Client: The target is the bacterial nucleoid-associated protein IPN74_14000.

Target sequence: MFGNLFGDMEEMQRRLQEKLALIEAEAEAGEGAVKVTANGNREVVNIRINPDLLKNGDPEELEDLLVVAINRALADASEKGGAESQKMMKDLLPPGMDDLLG

Starting binder: MSDDDDDKPIRMKVRFEVDDPDDAKKLLRIVRAAAKAAGIDEVKVEVKIIGDDDDEEEVLELD

Structure prediction before any mutation:
Amino acid sequence: MFGNLFGDMEEMQRRLQEKLALIEAEAEAGEGAVKVTANGNREVVNIRINPDLLKNGDPEELEDLLVVAINRALADASEKGGAESQKMMKDLLPPGMDDLLG
Amino acid sequence: MSDDDDDKPIRMKVRFEVDDPDDAKKLLRIVRAAAKAAGIDEVKVEVKIIGDDDDEEEVLELD
Repeated sequence: MFGNLFGDMEEMQRRLQEKLALIEAEAEAGEGAVKVTANGNREVVNIRINPDLLKNGDPEELEDLLVVAINRALADASEKGGAESQKMMKDLLPPGMDDLLG
Repeated sequence: MSDDDDDKPIRMKVRFEVDDPDDAKKLLRIVRAAAKAAGIDEVKVEVKIIGDDDDEEEVLELD
């Protein structure tokens, strides 16, 4: 019987990770100079840098803008992912287990 | 050093397309530095250099 319980937990983790990866947030900095997309599974999945600024701009400024956009995109995606994660866990777990996940 | 990333690593997996190798090098340097400053644990940056007529592609990866 323990094998079935552990199997259900492993499938739940996989489904959660798949759902979190579908939840994305995009942030920009520098009036669109950089745009970063992150997902709810703690991954940065896309970065766009204005080609003119890459070629002609200040690389240290672009670096600073990227840090801002990366942090914002990760935070926004995590916030969205947390809400979806809680919802999904309630659907898959007995009611008493909601508190274990926080 | 049990900071924010004890539980699950933050990853970056991004790809870029550029037509100038100098732009590719600059892009990799900027993105790698920004990822490190942002505390990203695993970084995979692929840069595709486009504009060649043949099938060869240059892919630059930094870990």

Consultant: Every structure and every verdict on binding here is a prediction from a modeled interface, not a measurement.

Client: Round 1 mutates the binder with M1->S, D7->A, K13->R and A33->R. What happens?

Consultant: M1 and D7 have no lasting target contact, K13 pairs its backbone with target V44, and A33, in the binder's second helix, rests against target E63. The variant outperforms the start in silico and becomes the template, the design that further mutations build on. R13 keeps the backbone pairing, while R33 adds a salt bridge to E63. A long, positive side chain beside that acid plausibly helps, though no single mutation can take the credit.

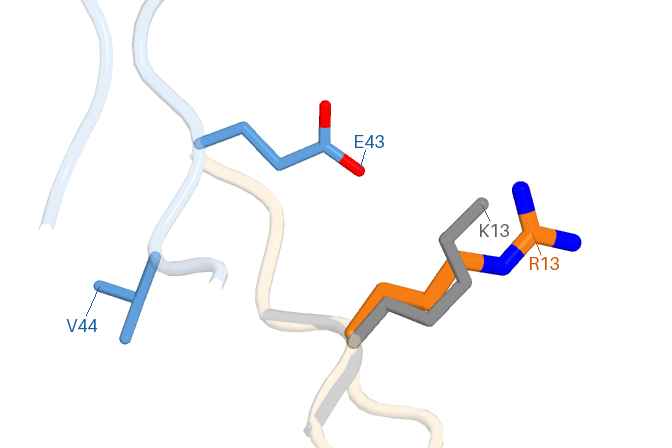
Binder K13->R beside target E43 and V44, with the old side chain gray, the new one orange and target residues blue. Here and below, any dashes link polar atoms that lie close in one sampled model; the text goes by what most predictions agree on, which may be fewer bonds.

Client: What about K8->R, V14->A and L27->G in round 2?

Consultant: K8 hydrogen-bonds to target N41 and R42, V14 in the first strand lies along target V44 through I47, and L27 in the second helix meets target I49 and L54. Predicted binding is about level, so the template stays. R8 sits near the like-charged R42, A14 keeps most of the packing, and G27 only grazes L54. New backbone bonds from binder R15 to target V45 and I47 may offset the losses.

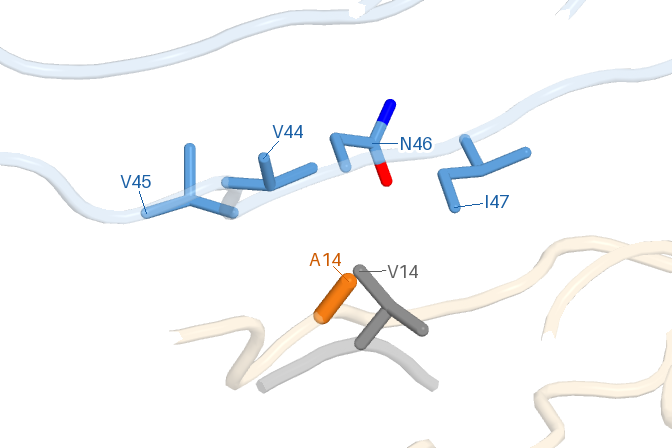
Binder V14->A with target V44, V45, N46 and I47.

Client: Round 3 brings K8->N, D20->E and R33->K.

Consultant: K8 bonds to target N41 and R42, while loop residue D20 and helical R33 form salt bridges with target K55 and E63, respectively. The variant ties with the template in silico and is set aside. N8 still bonds to R42, and E20 keeps its bridge. K33 leans on E63 without one, suggesting that this particular bridge is dispensable.

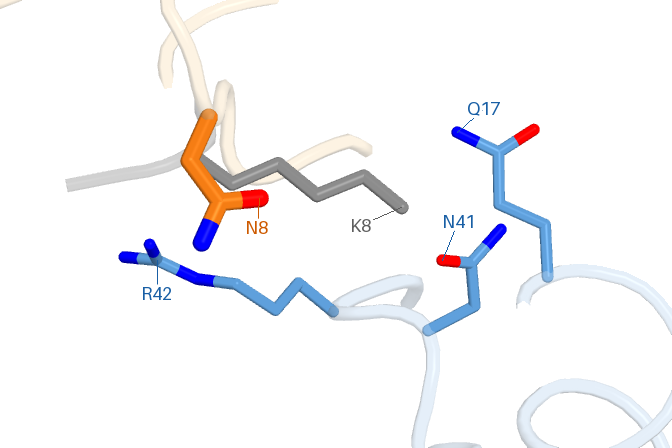
Binder K8->N with target Q17, N41 and R42.

Client: How does round 4 fare, with A7->D, P9->Q, V14->S and F16->Y?

Consultant: A7 has no regular partner and P9 brushes target R42, but V14 covers the target's strand and F16 presses on its I47. This is expected to be a much weaker binder. S14 trades its packing for a hydrogen bond to the I47 backbone, and Y16 stays on I47. Adding hydroxyl groups to a nonpolar patch is a likely cost.

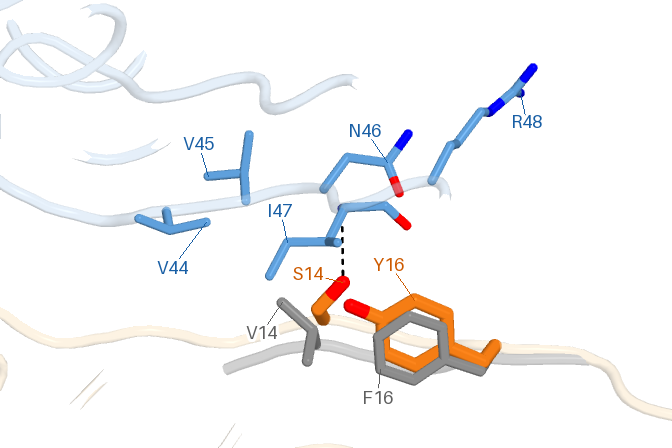
Binder V14->S and F16->Y with target V44 through R48.

Client: Round 5 tries R11->F, F16->M and I30->M.

Consultant: R11 pairs its backbone with target R42 and V44, F16 contacts target I47, and I30 in the second helix nestles against target P59, L62 and E63. In silico, the variant underperforms by a wide margin. F11 loses the V44 pairing, although M16 and M30 keep their partners and M30 also reaches target L54. Frayed strand pairing and more flexible side chains could both contribute.

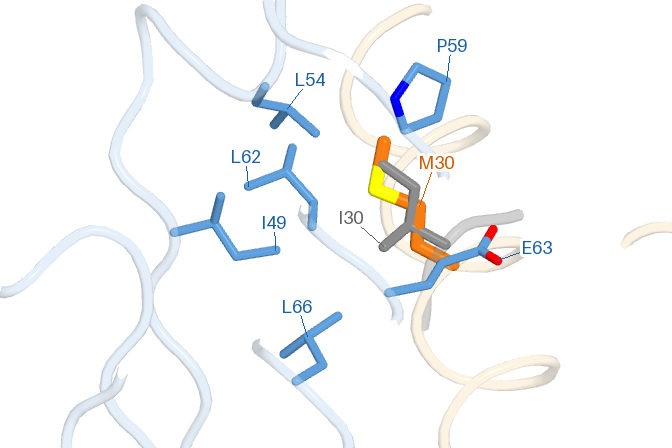
Binder I30->M with target L54, P59, L62 and E63.

Client: And F16->I with I30->V in round 6?

Consultant: F16 sits on target I47, and I30 on target P59, L62 and E63. The pair underperforms the template in silico. Both replacements touch the same residues as before, so lost partners do not explain it. The smaller side chains may simply fill the space less well.

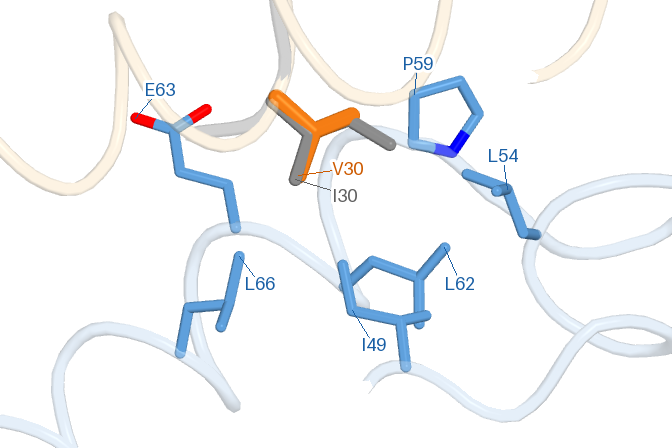
Binder I30->V with target P59, L62, E63 and L66.

Client: Round 7 combines L27->V and A34->M.

Consultant: Both are in the second helix, L27 against target I49 and L54, and A34 against target L66. A far weaker binder is expected. No reliable arrangement of the complex emerges, so the new contacts are unknown. One possibility is that methionine cannot fit where alanine lets the helices approach closely.

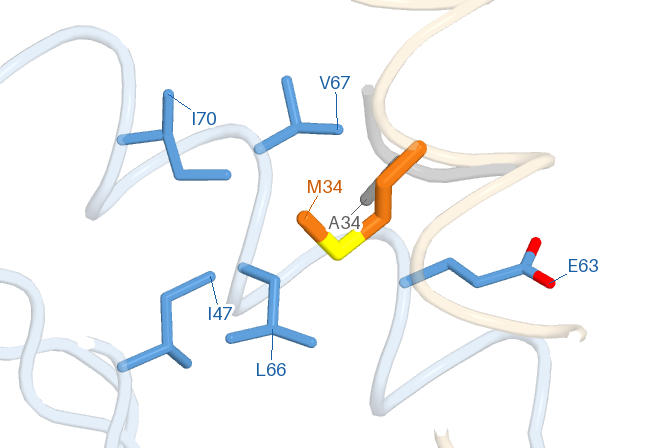
Binder A34->M with target E63, L66, V67 and I70.

Client: What comes of R15->A, F16->L, A34->S and A37->D in round 8?

Consultant: R15 has no stable contact, F16 meets target I47, A34 meets target L66, and A37 skims target V67. The result is expected to be a weaker binder. L16 and S34 keep those partners, and S34 adds a hydrogen bond to the backbone of target E63. Losing the aromatic ring, or placing polar groups near L66 and V67, may outweigh that bond.

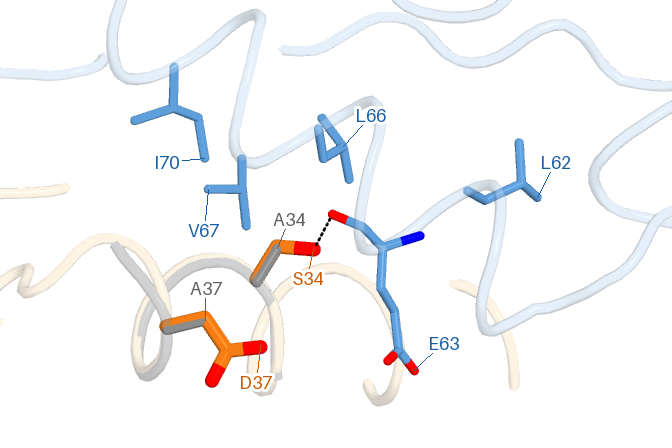
Binder A34->S and A37->D with target E63, L66, V67 and I70.

Client: Round 9 has R13->K, D23->E, I30->V and V31->R.

Consultant: R13 pairs with target V44, D23 touches target L54 and bridges to K55, I30 rests on the target's helix, and V31 just reaches target I47 and L66. This set underperforms heavily in silico. The binder has no dependable placement to inspect, but pointing a charged arginine toward two hydrophobic residues is a reasonable suspect.

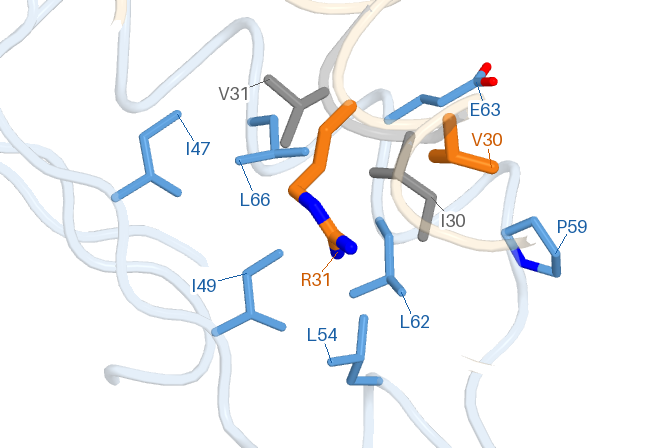
Binder I30->V and V31->R with target I47, P59, L62, E63 and L66.

Client: What do A7->W, V14->I, D23->W and L27->Y do in round 10?

Consultant: A7 is free of steady contacts, V14 spans target V44 through I47, D23 engages target L54 and K55, and L27 meets target I49 and L54. The variant is expected to be a much weaker binder. Y27 gains a hydrogen bond to the I47 backbone, but I14 loses V44 and V45, binder F16 leaves I47, and both salt bridges to K55 vanish. The added bulk probably shifts the fit.

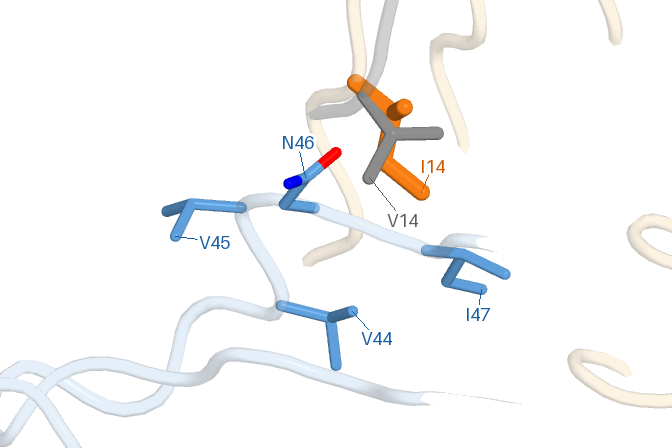
Binder V14->I with target V44, V45, N46 and I47.

Client: Round 11 pairs I10->T with R15->A.

Consultant: In the first strand, I10 touches target L74 and R15 has no consistent partner. The computed outcome is essentially unchanged, and the template stands. T10 gives up L74 and brushes target R42, while binder M12 replaces binder I40 against target I70. The L74 contact therefore looks optional.

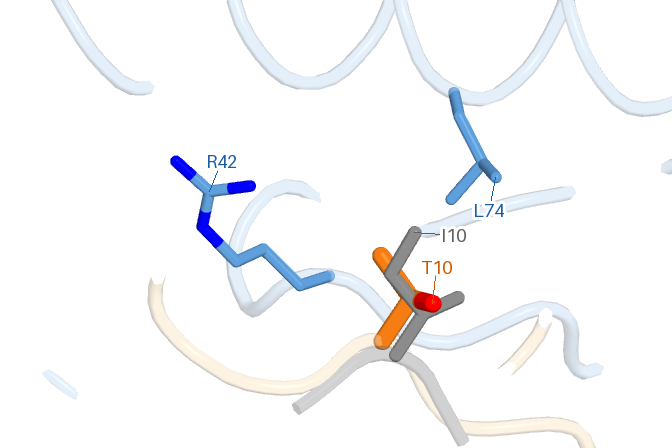
Binder I10->T with target R42 and L74.

Client: How about L27->F and A34->M in round 12?

Consultant: L27 lies against target I49 and L54, and A34 against target L66. The combination greatly underperforms in silico, with no trustworthy binding geometry. Round 7 shares A34->M, which points toward crowding at position 34, although both rounds also change L27.

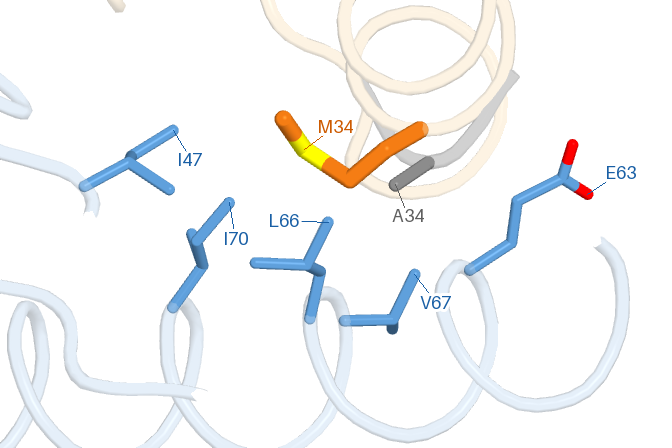
Binder A34->M with target I47, E63, L66, V67 and I70.

Client: Round 13 makes V14->N, I30->Q and R33->P.

Consultant: V14 lines the target's strand, I30 contacts target P59, L62 and E63, and R33 bridges to E63. Here a much weaker binder is expected. N14 loses target V44 and V45, Q30 loses E63, and P33 hardly reaches it. Two hydrophobic contacts turn polar, and proline tends to disrupt helices, so several causes are plausible.

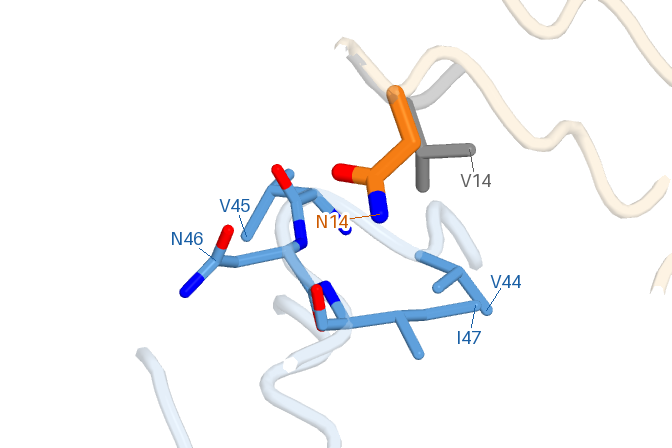
Binder V14->N with target V44, V45, N46 and I47.

Client: And round 14, with A7->I and R15->K?

Consultant: Neither A7 nor R15 holds a lasting contact with the target. The variant roughly matches the template in silico and is not carried forward. The new side chains find no steady partners either, which fits positions that contribute little.

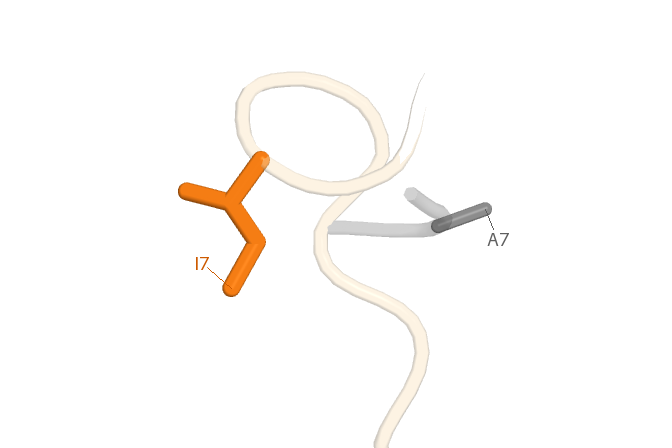
Binder A7->I, with the old binder overlaid on the new pose and no target residue near enough to draw.

Client: Round 15 introduces P9->K, D20->E and V31->M.

Consultant: P9 grazes target R42, D20 bridges to target K55, and V31 only skims target I47 and L66. This variant is expected to be a stronger binder and becomes the template. M31 now packs against both I47 and L66, while K9 and E20 make only glancing contacts. Binder M12 gains target I70, and binder F16 takes over target I49 from binder L27. Methionine filling a hydrophobic gap is the likeliest explanation, though that mutation is not tested alone.

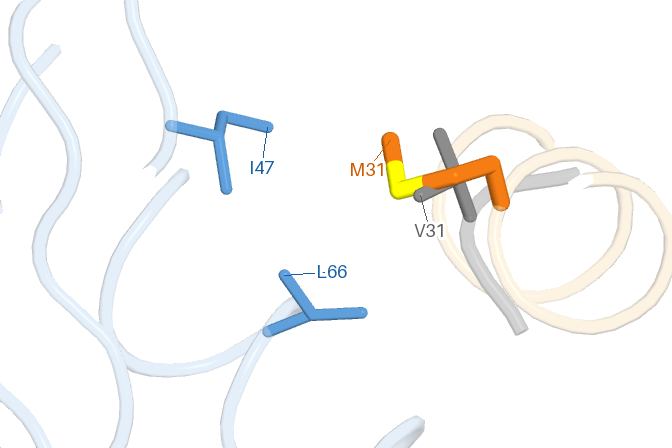
Binder V31->M with target I47 and L66.

Client: What follows from K8->N, R11->K, R13->K and E20->D in round 16?

Consultant: K8 leans on target R42, R11 bonds to target N41, R42 and V44, R13 pairs with V44, and E20 brushes target K55. Predicted binding hardly moves, so the template is kept. N8 bonds to R42, D20 restores the K55 bridge, and K11 drops the N41 bond. Both lysines preserve the backbone pairing, which probably matters more than the choice of basic side chain.

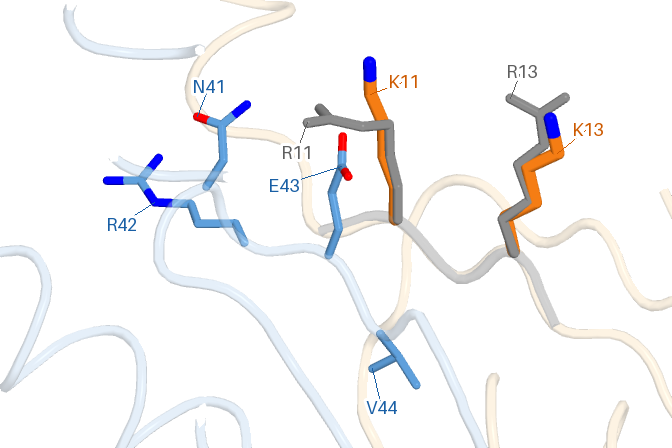
Binder R11->K and R13->K with target N41, R42, E43 and V44.

Client: Round 17 tests I10->Q, I30->L, R33->K and A34->K.

Consultant: I10 touches target L74, I30 sits on target P59, L62 and E63, R33 bridges to E63, and A34 faces target L66. In silico the design underperforms severely, and its position on the target is too uncertain to give contacts. A long side chain at position 34 is again a suspect, though the other mutations may contribute.

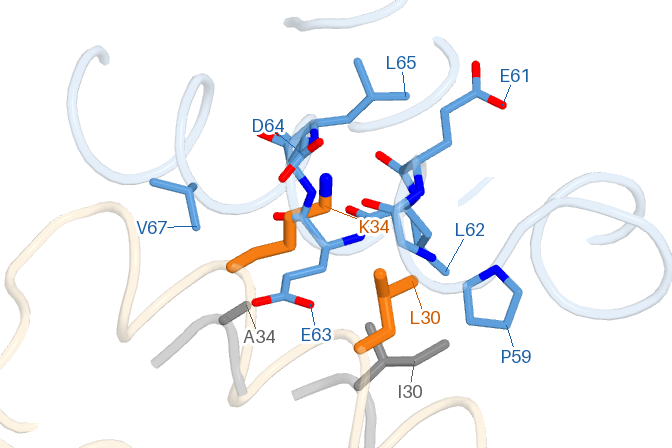
Binder I30->L and A34->K, overlaid on the earlier design's pose, with target P59, L62, E63 and V67.

Client: What about E20->Q and I30->D in round 18?

Consultant: E20 is in light contact with target K55, and I30 covers target P59, L62 and E63. The expectation is a weaker binder. Q20 has no stable partner, D30 retains only L62, and binder M12 and F16 lose target I70 and I49, respectively. A short, negative side chain seems ill suited to a hydrophobic site beside E63.

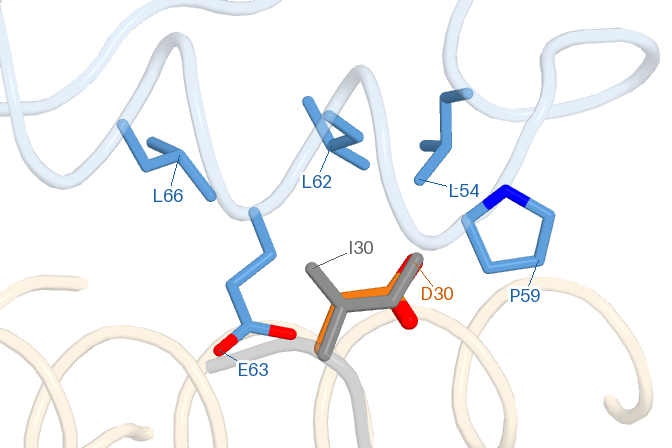
Binder I30->D with target L54, P59, L62, E63 and L66.

Client: Round 19 makes E57->I and E58->L.

Consultant: Both glutamates lie in the binder's third strand, without steady target contact. The variant outperforms the template in silico and replaces it. I57 and L58 do not engage the target either, so contacts do not explain the gain. An effect on the binder's own fold or overall charge is possible.

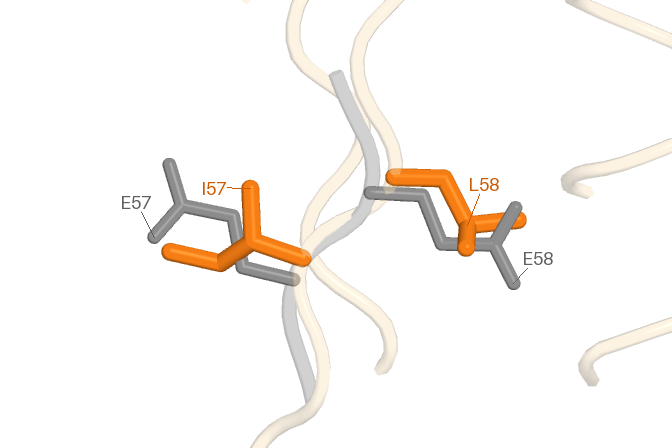
Binder E57->I and E58->L, with no target residue near enough to draw.

Client: Which design is best overall?

Consultant: The round 19 design, which is expected to be a much stronger binder than the start. It carries M1->S, D7->A, K13->R and A33->R from round 1, P9->K, D20->E and V31->M from round 15, and E57->I and E58->L.

Final binder: SSDDDDAKKIRMRVRFEVDEPDDAKKLLRIMRRAAKAAGIDEVKVEVKIIGDDDDEILVLELD

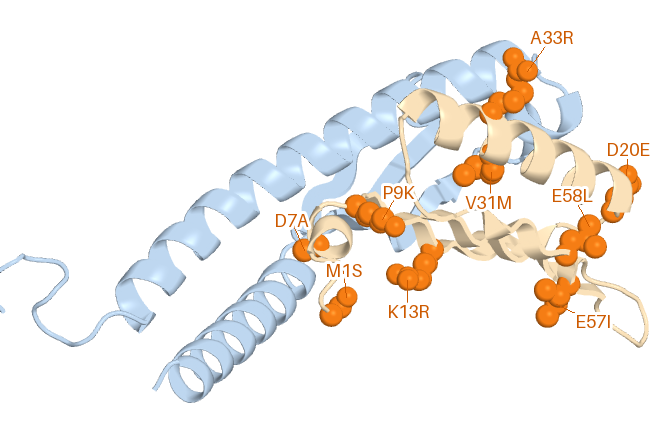
The whole final complex, with the target pale blue, the binder pale orange and side chains that differ from the start as orange spheres.

Client: So what does this target want from a binder?

Consultant: The predictions favor a strand and a helix that together cover a hydrophobic patch. On the strand, binder positions 11 and 13 pair their backbones with target R42 and V44, and either arginine or lysine serves. Binder M12, a small nonpolar residue at 14 and phenylalanine at 16 gather around target I47. On the helix, the favored choices are isoleucine at 30 against target P59 and L62, methionine at 31 reaching target I47 and L66, and alanine at 34 against L66. At the edges, the preferred designs place acidic residues at 19, 20 and 23 near target K55, and a basic one at 33 near target E63.

The predictions disfavor long side chains at binder position 34, polar or charged ones at 14, 30 and 31, and proline in the helix. Every variant replacing binder F16 or I30 underperforms in silico, as do those with an aromatic ring at 27, whereas positions 7, 8, 10 and 15 accept some change. Since every round combines mutations, these preferences remain inferences from the overall pattern.